Scientist: The target is tRNA pseudouridine synthase A from Thermococcus kodakarensis: MKLALRVAYDGSAFYGFQRQPGVRTVEGEIIKVLQKLGIIESPEKNDFKGASRTDRGVSAFFNVVSFVPSERPDLARPEVLNHHLSDVWVLGIAEVPDDFHPRFWAKFKTYRYYLVNEGFDLSAMRECASLFVGRHDFSAFAKLEPGRDPIREVERVEVIERQGYLVIEVQGKSFLWEMVRRIVNALRFCGLGLLEAEEVERMLSGEYGKKIPPAPPEGLVLWHIEYPGIGFEGDEKGIKKARRDIFERYSRALTRAALFGDFLLEY

The starting minibinder is: RERRRLDYDEAERMADLAFSLMKRPEPTEDPEDDEDVEFIFNLILRHVPDDNLAGREYVRARYEQTRARRDRLREEARQ

Predicted starting complex, target first:
């Protein structure tokens, strides 16, 4: 029996998703709790895998880990796990086939980037956004290891206007390192009138000799991973705790935004 | 199509916005991280007219401050 957990997390509390010696990571915290509860012995023996490696400071609403439990699979549920976790929430669990692989079974991923509306020309921003759709050379929009194929296909880039901020949604099967954050920063520069659509076209053809810097990681959320035929089920108490914890973060942020908003109105 | 021209207040705002974001995450020894700062500098400066001396001076000062901060962070990390 293999189990998969759908997890969300506040990336600001971590040095990234993937385990690293000596620092707090999302993967490390999940493994520690699973070991503490006796659900797994070790990540190696229990075939622990993650779906997506998110960089330091990047959050998720939908990442996935899978493992084969040793004992007490009854404890591998949102209510129990969320009691022991901090800054990570288990929002669902699924029993998955023995050959399930959280990375390779993913049909596509959707990222969201949240940014303050800094007076962007949304028409210009959307024009540039449309250029990223399709199959392109993304070497100007990524950190590349030598020999890595820079060709990727982006299925959708959407600029969603909200009151006071924007949400940029990017969907595709796979992405290069920092790719979404560099696409977002290009869109910011387009919206500010600092970068033209023609320049973006040259970058996507591989004819531009420089790379766009990445947007800050704090605005990026791994929003969804599509797994056809897999249903992640939450439980009432685990979801209630997660919602309470998330609301506390929302409430603190809103209070500070409101008071600093009033500071700005007075000057 | 001609490039957007920035007056002093616009140049100040663009420099403050773009270079303040380079404070995080912390820089690495990767040469590409230095190229990020150069990219932002050149991107903004090309929109500031040559006769807008105060605007060009402000953008350059923010660039130099950003470079100096990143150099200090690298030095502190080596200790």
């Amino acid at each position: 029996m293999k189990l998969a957990l759908r997890v969300a997390y506040d990336g600001s509390a971590f040095y990234g998703f993937q385990r690293q010696p000596g620092v707090r990571t999302v993967e490390g915290e999940i493994i520690k709790v699973l070991q503490k509860l006796g659900i797994i012995e070790s990540p190696e023996k229990n075939d622990f895998k993650g779906a997506s490696r998110t960089d330091r400071g990047v959050s998720a609403f939908f990442n996935v880990v899978s493992f084969v439990p040793s004992e007490r699979p009854d404890l591998a549920r949102p209510e129990v796990l969320n009691h022991h976790l901090s800054d990570v929430w288990v929002l669902g669990i699924a029993e998955v086939p023995d050959d399930f692989h959280p990375r390779f079974w993913a049909k596509f991923k959707t990222y969201r980037y949240y940014l303050v509306n800094e007076g962007f020309d949304l028409s210009a921003m959307r024009e540039c956004a449309s250029l990223f759709v399709g199959r392109h050379d993304f070497s100007a929009f990524a950190k590349l290891e030598p020999g890595r194929d820079p060709i990727r296909e982006v299925e959708r880039v959407e600029v969603i206007e909200r009151q006071g901020y924007l949400v940029i949604e990017v969907q595709g099967k796979s992405f290069l390192w920092e790719m979404v954050r560099r696409i977002v920063n290009a869109l910011r520069f387009c919206g500010l009138g600092l970068l033209e659509a023609e320049e973006v076209e040259r970058m996507l053809s591989g004819e531009y000799g420089k790379k766009i810097p990445p947007a800050p990681p704090e605005g990026l959320v791994l929003w969804h991973i599509e797994y056809p035929g897999i249903g992640f089920e939450g439980d009432e108490k685990g979801i209630k705790k997660a919602r309470r914890d998330i609301f506390e973060r929302y409430s603190r942020a809103l209070t500070r935004a409101a008071l600093f908003g009033d500071f700005l109105l007075e000057y | 199509r001609e490039r957007r021209r920035l007056d002093y207040d616009e140049a100040e705002r663009m420099a403050d916005l773009a270079f303040s974001l380079m404070k995080r995450p912390e820089p690495t020894e990767d040469p590409e991280d230095d190229e990020d700062v150069e990219f932002i500098f050149n991107l903004i400066l090309r929109h500031v007219p040559d006769d807008n001396l105060a605007g060009r001076e402000y953008v350059r000062a923010r660039y130099e401050q950003t470079r100096a901060r990143r150099d200090r962070l690298r030095e502190e990390a080596r200790q």

All structures and outcomes here come from computation rather than laboratory measurement.

Pick the word for the binding of the minibinder's p.Phe39Trp variant: stronger or weaker?

Colleague: Neither; it is predicted to be about equal, so the starting design stays. In binder helix 2, either ring lies against target Phe189, Lys210, Ile212 and Pro213. Tryptophan trades target Met203 for Leu195 and hydrogen-bonds to Tyr208, so the site seems to accept a larger aromatic without rewarding it.

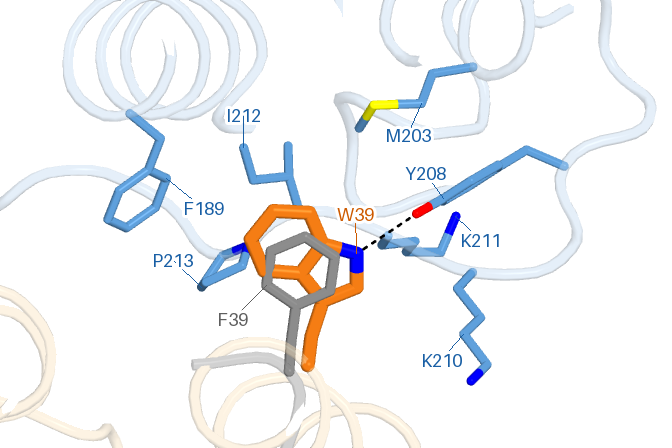
Binder p.Phe39Trp, with the old side chain gray, the new one orange, and target residues including Phe189, Tyr208 and Pro213 blue. The close-ups each come from a single predicted structure, whose polar contacts are dashed; the text counts only contacts that most of the models share.

Scientist: Tell me what p.Asp30Tyr with p.Arg46Tyr does to affinity.

Colleague: It lowers predicted affinity sharply, and neither is kept. Binder loop residue Asp30 forms a salt bridge with target Lys143, while Arg46 in helix 2 pairs with target Glu199 and hydrogen-bonds to the Leu194 backbone. The uncharged tyrosines find no lasting contact. Losing those pairings probably hurts, though their shares cannot be separated.

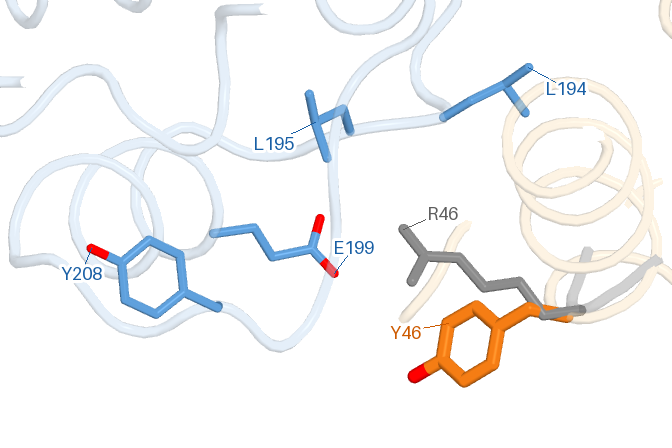
Binder p.Arg46Tyr with target Leu194, Leu195, Glu199 and Tyr208.

Scientist: Would p.Leu21Glu bind more weakly than the best design so far, or more strongly?

Colleague: Probably neither; the predictions are roughly equal, and leucine stays. Glutamate at this helix 1 position still touches target Pro216 and adds a salt bridge to Arg188. The cost of taking water away from the charges may cancel that gain.

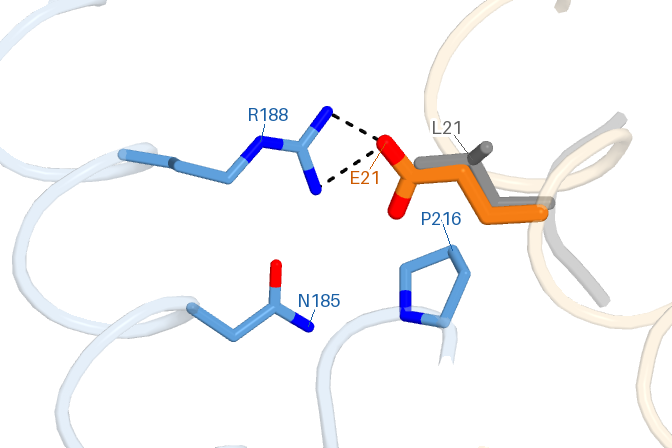
Binder p.Leu21Glu with target Asn185, Arg188 and Pro216.

Scientist: Stronger or weaker for p.Arg46Trp alone?

Colleague: Weaker, by prediction, so arginine remains. Tryptophan gives up both the salt bridge to target Glu199 and the hydrogen bond to the Leu194 backbone, and settles against nothing in return. As with tyrosine, aromatic bulk appears a poor replacement for a long, positively charged side chain.

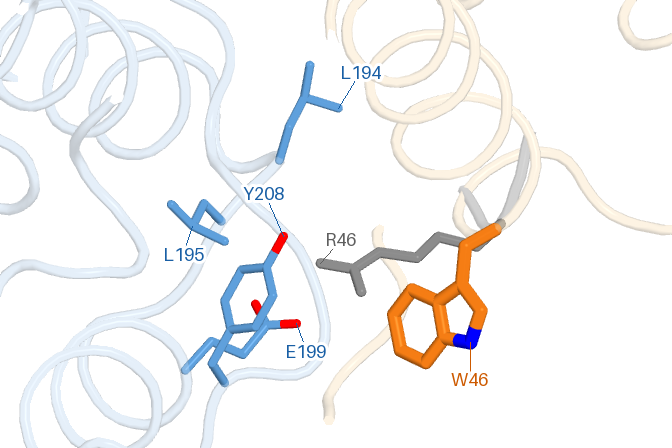
Binder p.Arg46Trp with target Leu194, Leu195, Glu199 and Tyr208.

Scientist: What does p.Met14Ile do to affinity?

Colleague: It leaves computed affinity about unchanged and is not adopted. Met14 in binder helix 1 rests on target Leu192, whereas isoleucine only grazes Leu192 and Leu194. A looser fit seems tolerable here with another hydrophobic side chain.

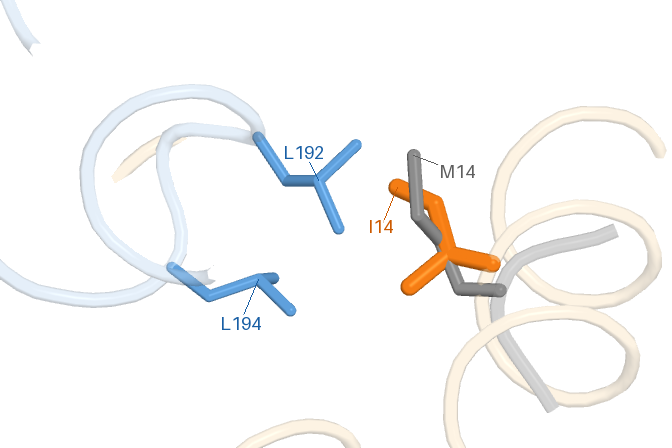
Binder p.Met14Ile with target Leu192 and Leu194.

Scientist: Would a candidate with p.Ile40Asn and p.Asn42Gln bind more weakly or more strongly?

Colleague: Probably neither; modelled binding is similar, and neither substitution carries forward. Both lie in binder helix 2. Ile40 sits against target Pro213, while asparagine just brushes that proline and Phe189. Binder position 42 makes no persistent contact either way, so neither position looks decisive.

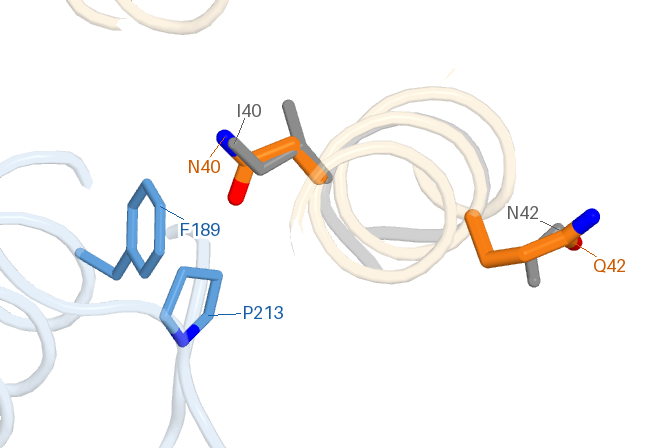
Binder p.Ile40Asn and p.Asn42Gln with target Phe189 and Pro213.

Scientist: Choose a word for p.Pro25Ile: stronger or weaker?

Colleague: Much stronger in the prediction, and it becomes the best design so far. Proline in the binder loop scarcely reaches target Pro217, but isoleucine nestles against Pro216. Neighbouring binder Arg24 also gains contact with target Pro216 and a salt bridge to Glu218. Isoleucine plausibly covers the nonpolar ring, while removing the binder's proline may free the backbone to position Arg24.

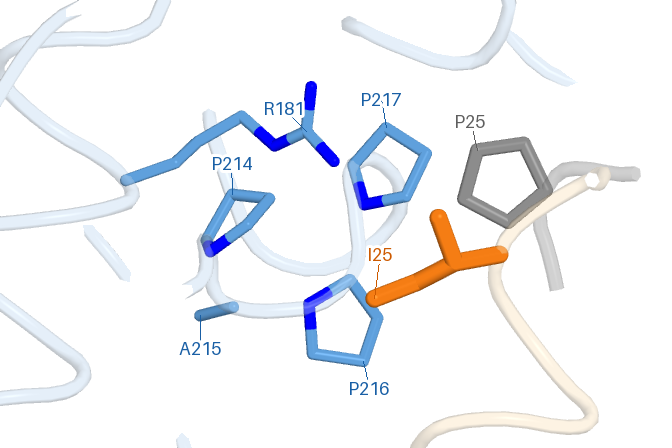
Binder p.Pro25Ile with target Arg181, Pro214, Ala215, Pro216 and Pro217.

Scientist: On that background, tell me what p.Arg13Ser plus p.His47Leu does to affinity.

Colleague: It lowers expected affinity, so both are dropped. In binder helix 1, serine loses arginine's hydrogen bond to the target Glu118 backbone. In helix 2, leucine still leans on target Leu194 but cannot make histidine's hydrogen bond to its backbone. Either loss could contribute.

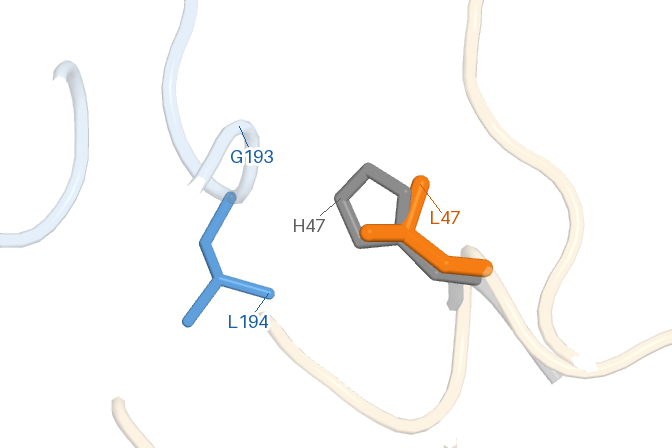
Binder p.His47Leu with target Gly193 and Leu194.

Scientist: Would p.Arg13His with p.Asp36Asn weaken binding or strengthen it?

Colleague: Strengthen it, the predictions say, and both join Ile25 in the best design so far. Binder His13 also loses the bond to target Glu118, which suggests that bond is dispensable. Position 36 in helix 2 touches target Pro213 before and after, and binder Ile40 gains contact with target Phe189. A neutral amide may suit the proline surface better than a charge, but the contacts do not clearly explain the gain, and neither substitution can take sole credit.

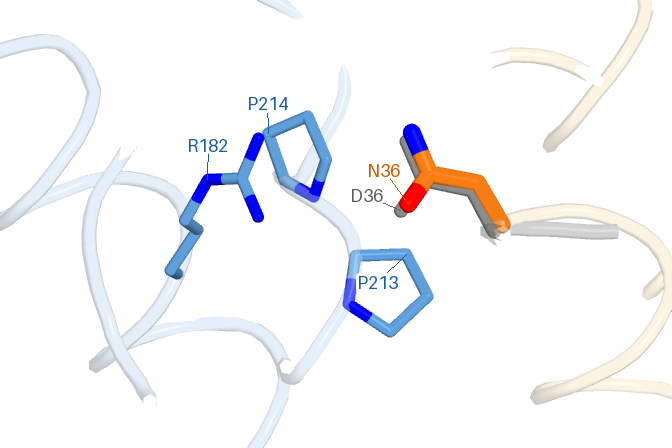
Binder p.Asp36Asn with target Arg182, Pro213 and Pro214.

Scientist: Which word fits p.Met14Asn: stronger or weaker?

Colleague: Far weaker, as computed, so methionine stays. Its snug contact with target Leu192 gives way to a glancing one with Leu192 and Leu194. Isoleucine is similarly loose without a penalty, albeit in the starting design, so the likelier problem is a polar amide beside these leucines.

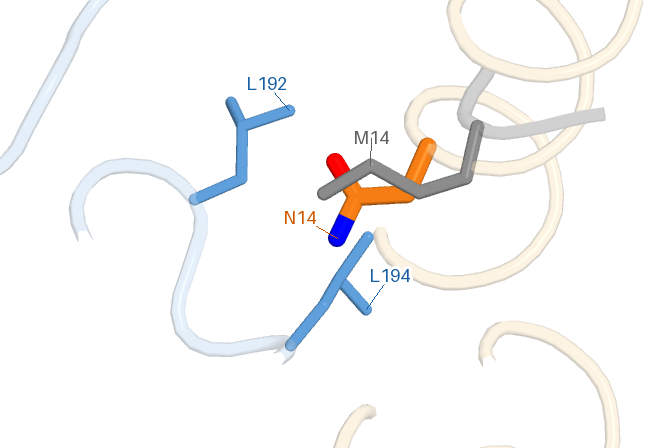
Binder p.Met14Asn with target Leu192 and Leu194.

Scientist: What happens to affinity with p.Arg46Ser and p.His47Asp?

Colleague: It is predicted to fall steeply, and the pair is discarded. Binder Ser46 loses arginine's links to target Glu199 and the Leu194 backbone. Binder Asp47 only skims target Gly193 and Leu194, where histidine rests firmly on the leucine. Removing a positive charge and adding a negative one near target Glu199 may compound those losses.

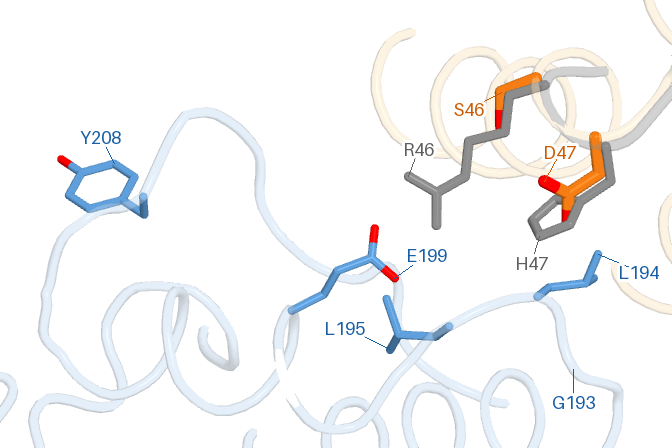
Binder p.Arg46Ser and p.His47Asp with target Gly193, Leu194, Leu195, Glu199 and Tyr208.

Scientist: Would p.Phe39Asp bind less tightly than the best design so far, or more?

Colleague: Far less tightly, according to the predictions, so phenylalanine is retained. Its ring spans target Phe189, Lys210, Ile212 and Pro213, whereas aspartate hardly meets Lys210 and Lys211. Binder Ile40 also loses target Phe189. The nearby lysines apparently cannot compensate for leaving this hydrophobic patch uncovered.

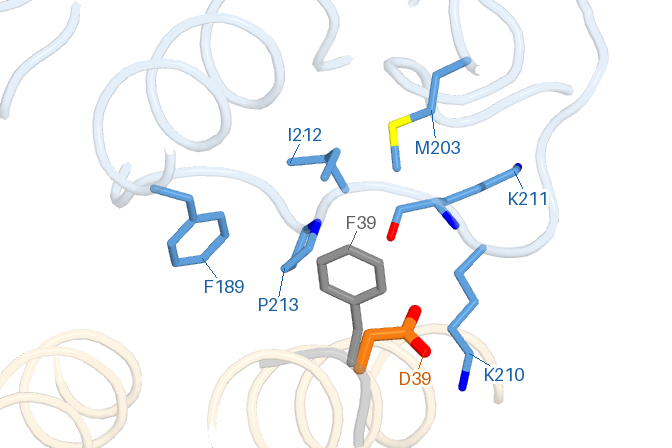
Binder p.Phe39Asp with target Phe189, Met203, Lys210, Lys211, Ile212 and Pro213.

Scientist: And p.His47Phe: stronger or weaker?

Colleague: Modelled binding is weaker, and histidine stays. Both rings contact target Leu194, while small gains and a loss elsewhere give no clear explanation. Like leucine, phenylalanine lacks a side-chain hydrogen-bond donor for that residue's backbone. This may matter, although histidine makes the bond in only some of the structures.

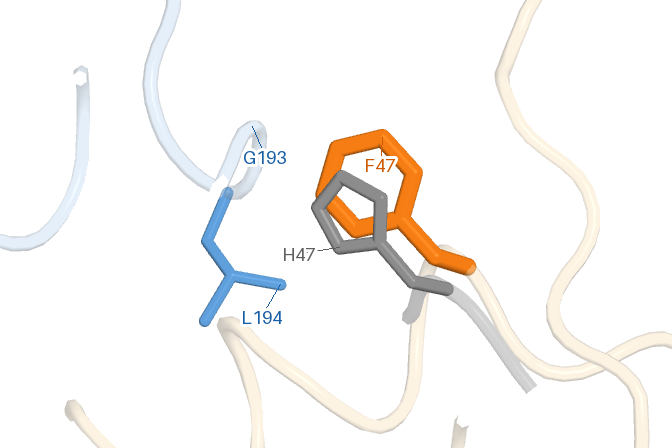
Binder p.His47Phe with target Gly193 and Leu194.

Scientist: Tell me how p.Leu6Tyr with p.Arg24Ala affects affinity.

Colleague: It greatly lowers computed affinity, so neither is taken up. Binder loop residue Leu6 lightly touches target Leu194, and tyrosine holds no contact. At the end of helix 1, alanine loses arginine's salt bridge to target Glu218 and most of its contact with Pro216. Binder Arg4 and Met14 also lose their hold on target Leu192, and binder Leu21 leaves target Pro216 for Phe189. The binder seems to shift, and either substitution could be responsible.

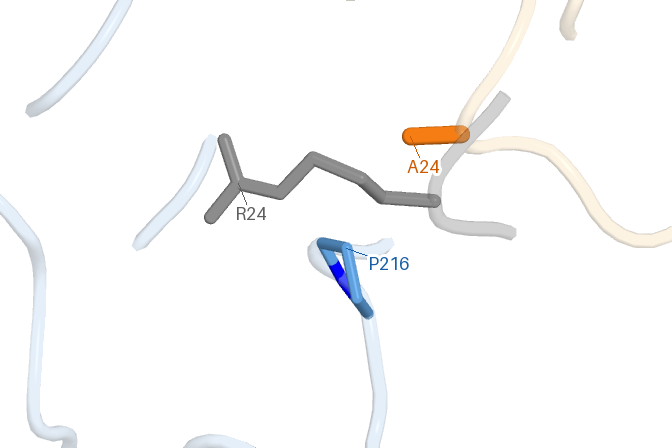
Binder p.Arg24Ala with target Pro216, the old binder laid onto the new pose.

Scientist: Would p.Arg24Ala bind more weakly or more strongly when paired with p.Asn36Asp?

Colleague: Much more weakly, by prediction, and the best design so far stands. Alanine keeps contact with target Pro216 this time, but the Glu218 salt bridge is again missing. The restored binder Asp36 still touches target Pro213, while binder Ile40 loses target Phe189. Both alanine candidates point to the salt bridge, though neither isolates it.

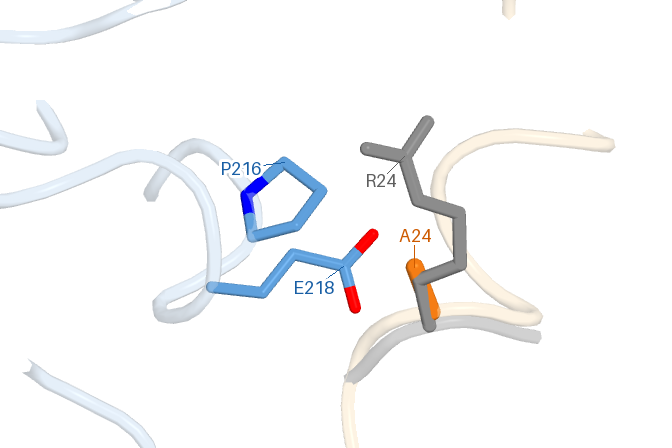
Binder p.Arg24Ala with target Pro216 and Glu218.

Scientist: Pick the word for p.Ala18Leu: stronger or weaker?

Colleague: Stronger, as predicted, and it is kept. Alanine in binder helix 1 has no stable target contact, while leucine reaches target Phe189. Binder Leu17 also gains target Leu192, and binder Phe39 gains target Lys211. The longer nonpolar side chain probably fills a gap beside the patch that helix 2 already covers.

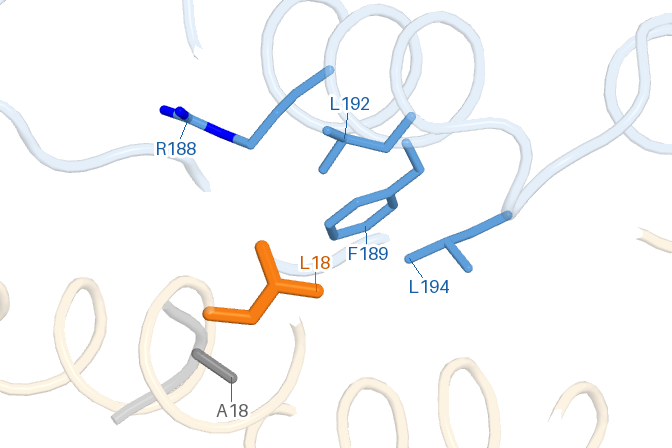
Binder p.Ala18Leu with target Arg188, Phe189, Leu192 and Leu194.

Scientist: Which design is best overall?

Colleague: The one carrying p.Arg13His, p.Ala18Leu, p.Pro25Ile and p.Asp36Asn. It is predicted to bind far better than the start, and its interface is modelled with confidence.

Its sequence is: RERRRLDYDEAEHMADLLFSLMKRIEPTEDPEDDENVEFIFNLILRHVPDDNLAGREYVRARYEQTRARRDRLREEARQ

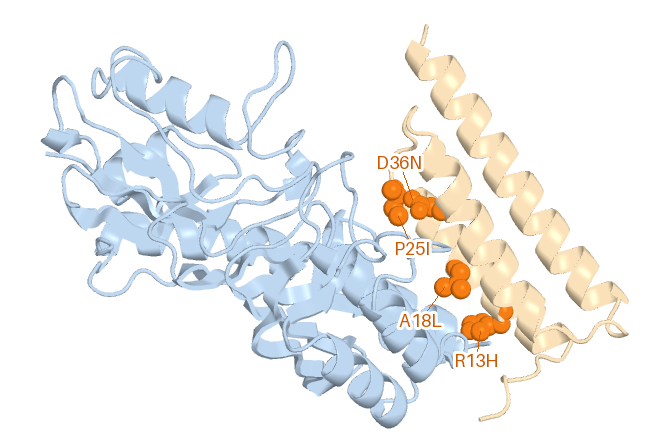
The whole final complex, with the target pale blue, the binder pale orange, and side chains that differ from the start as orange spheres.

Scientist: What does this target want from a binder?

Colleague: The predictions favor a hydrophobic centre over target Phe189, Leu192, Leu194 and Pro213. The binder supplies an aromatic ring at 39, a nonpolar side chain at 14 and leucine at 18, alongside Leu43, which is never varied. They also favor isoleucine at binder position 25, against target Pro216.

Around that centre, they favor binder Arg46 for target Glu199 and the Leu194 backbone, and histidine at binder position 47. Binder Arg24, facing target Glu218, and a neutral Asn36 also look useful, though that evidence comes from paired substitutions. Binder positions 13, 21, 40 and 42 appear more forgiving.

They argue against aspartate at 39, a polar amide at 14, and replacing Arg46 or His47 with mere hydrophobic bulk. An added hydrogen bond or salt bridge, as with binder Trp39 or Glu21, does not by itself improve predicted binding.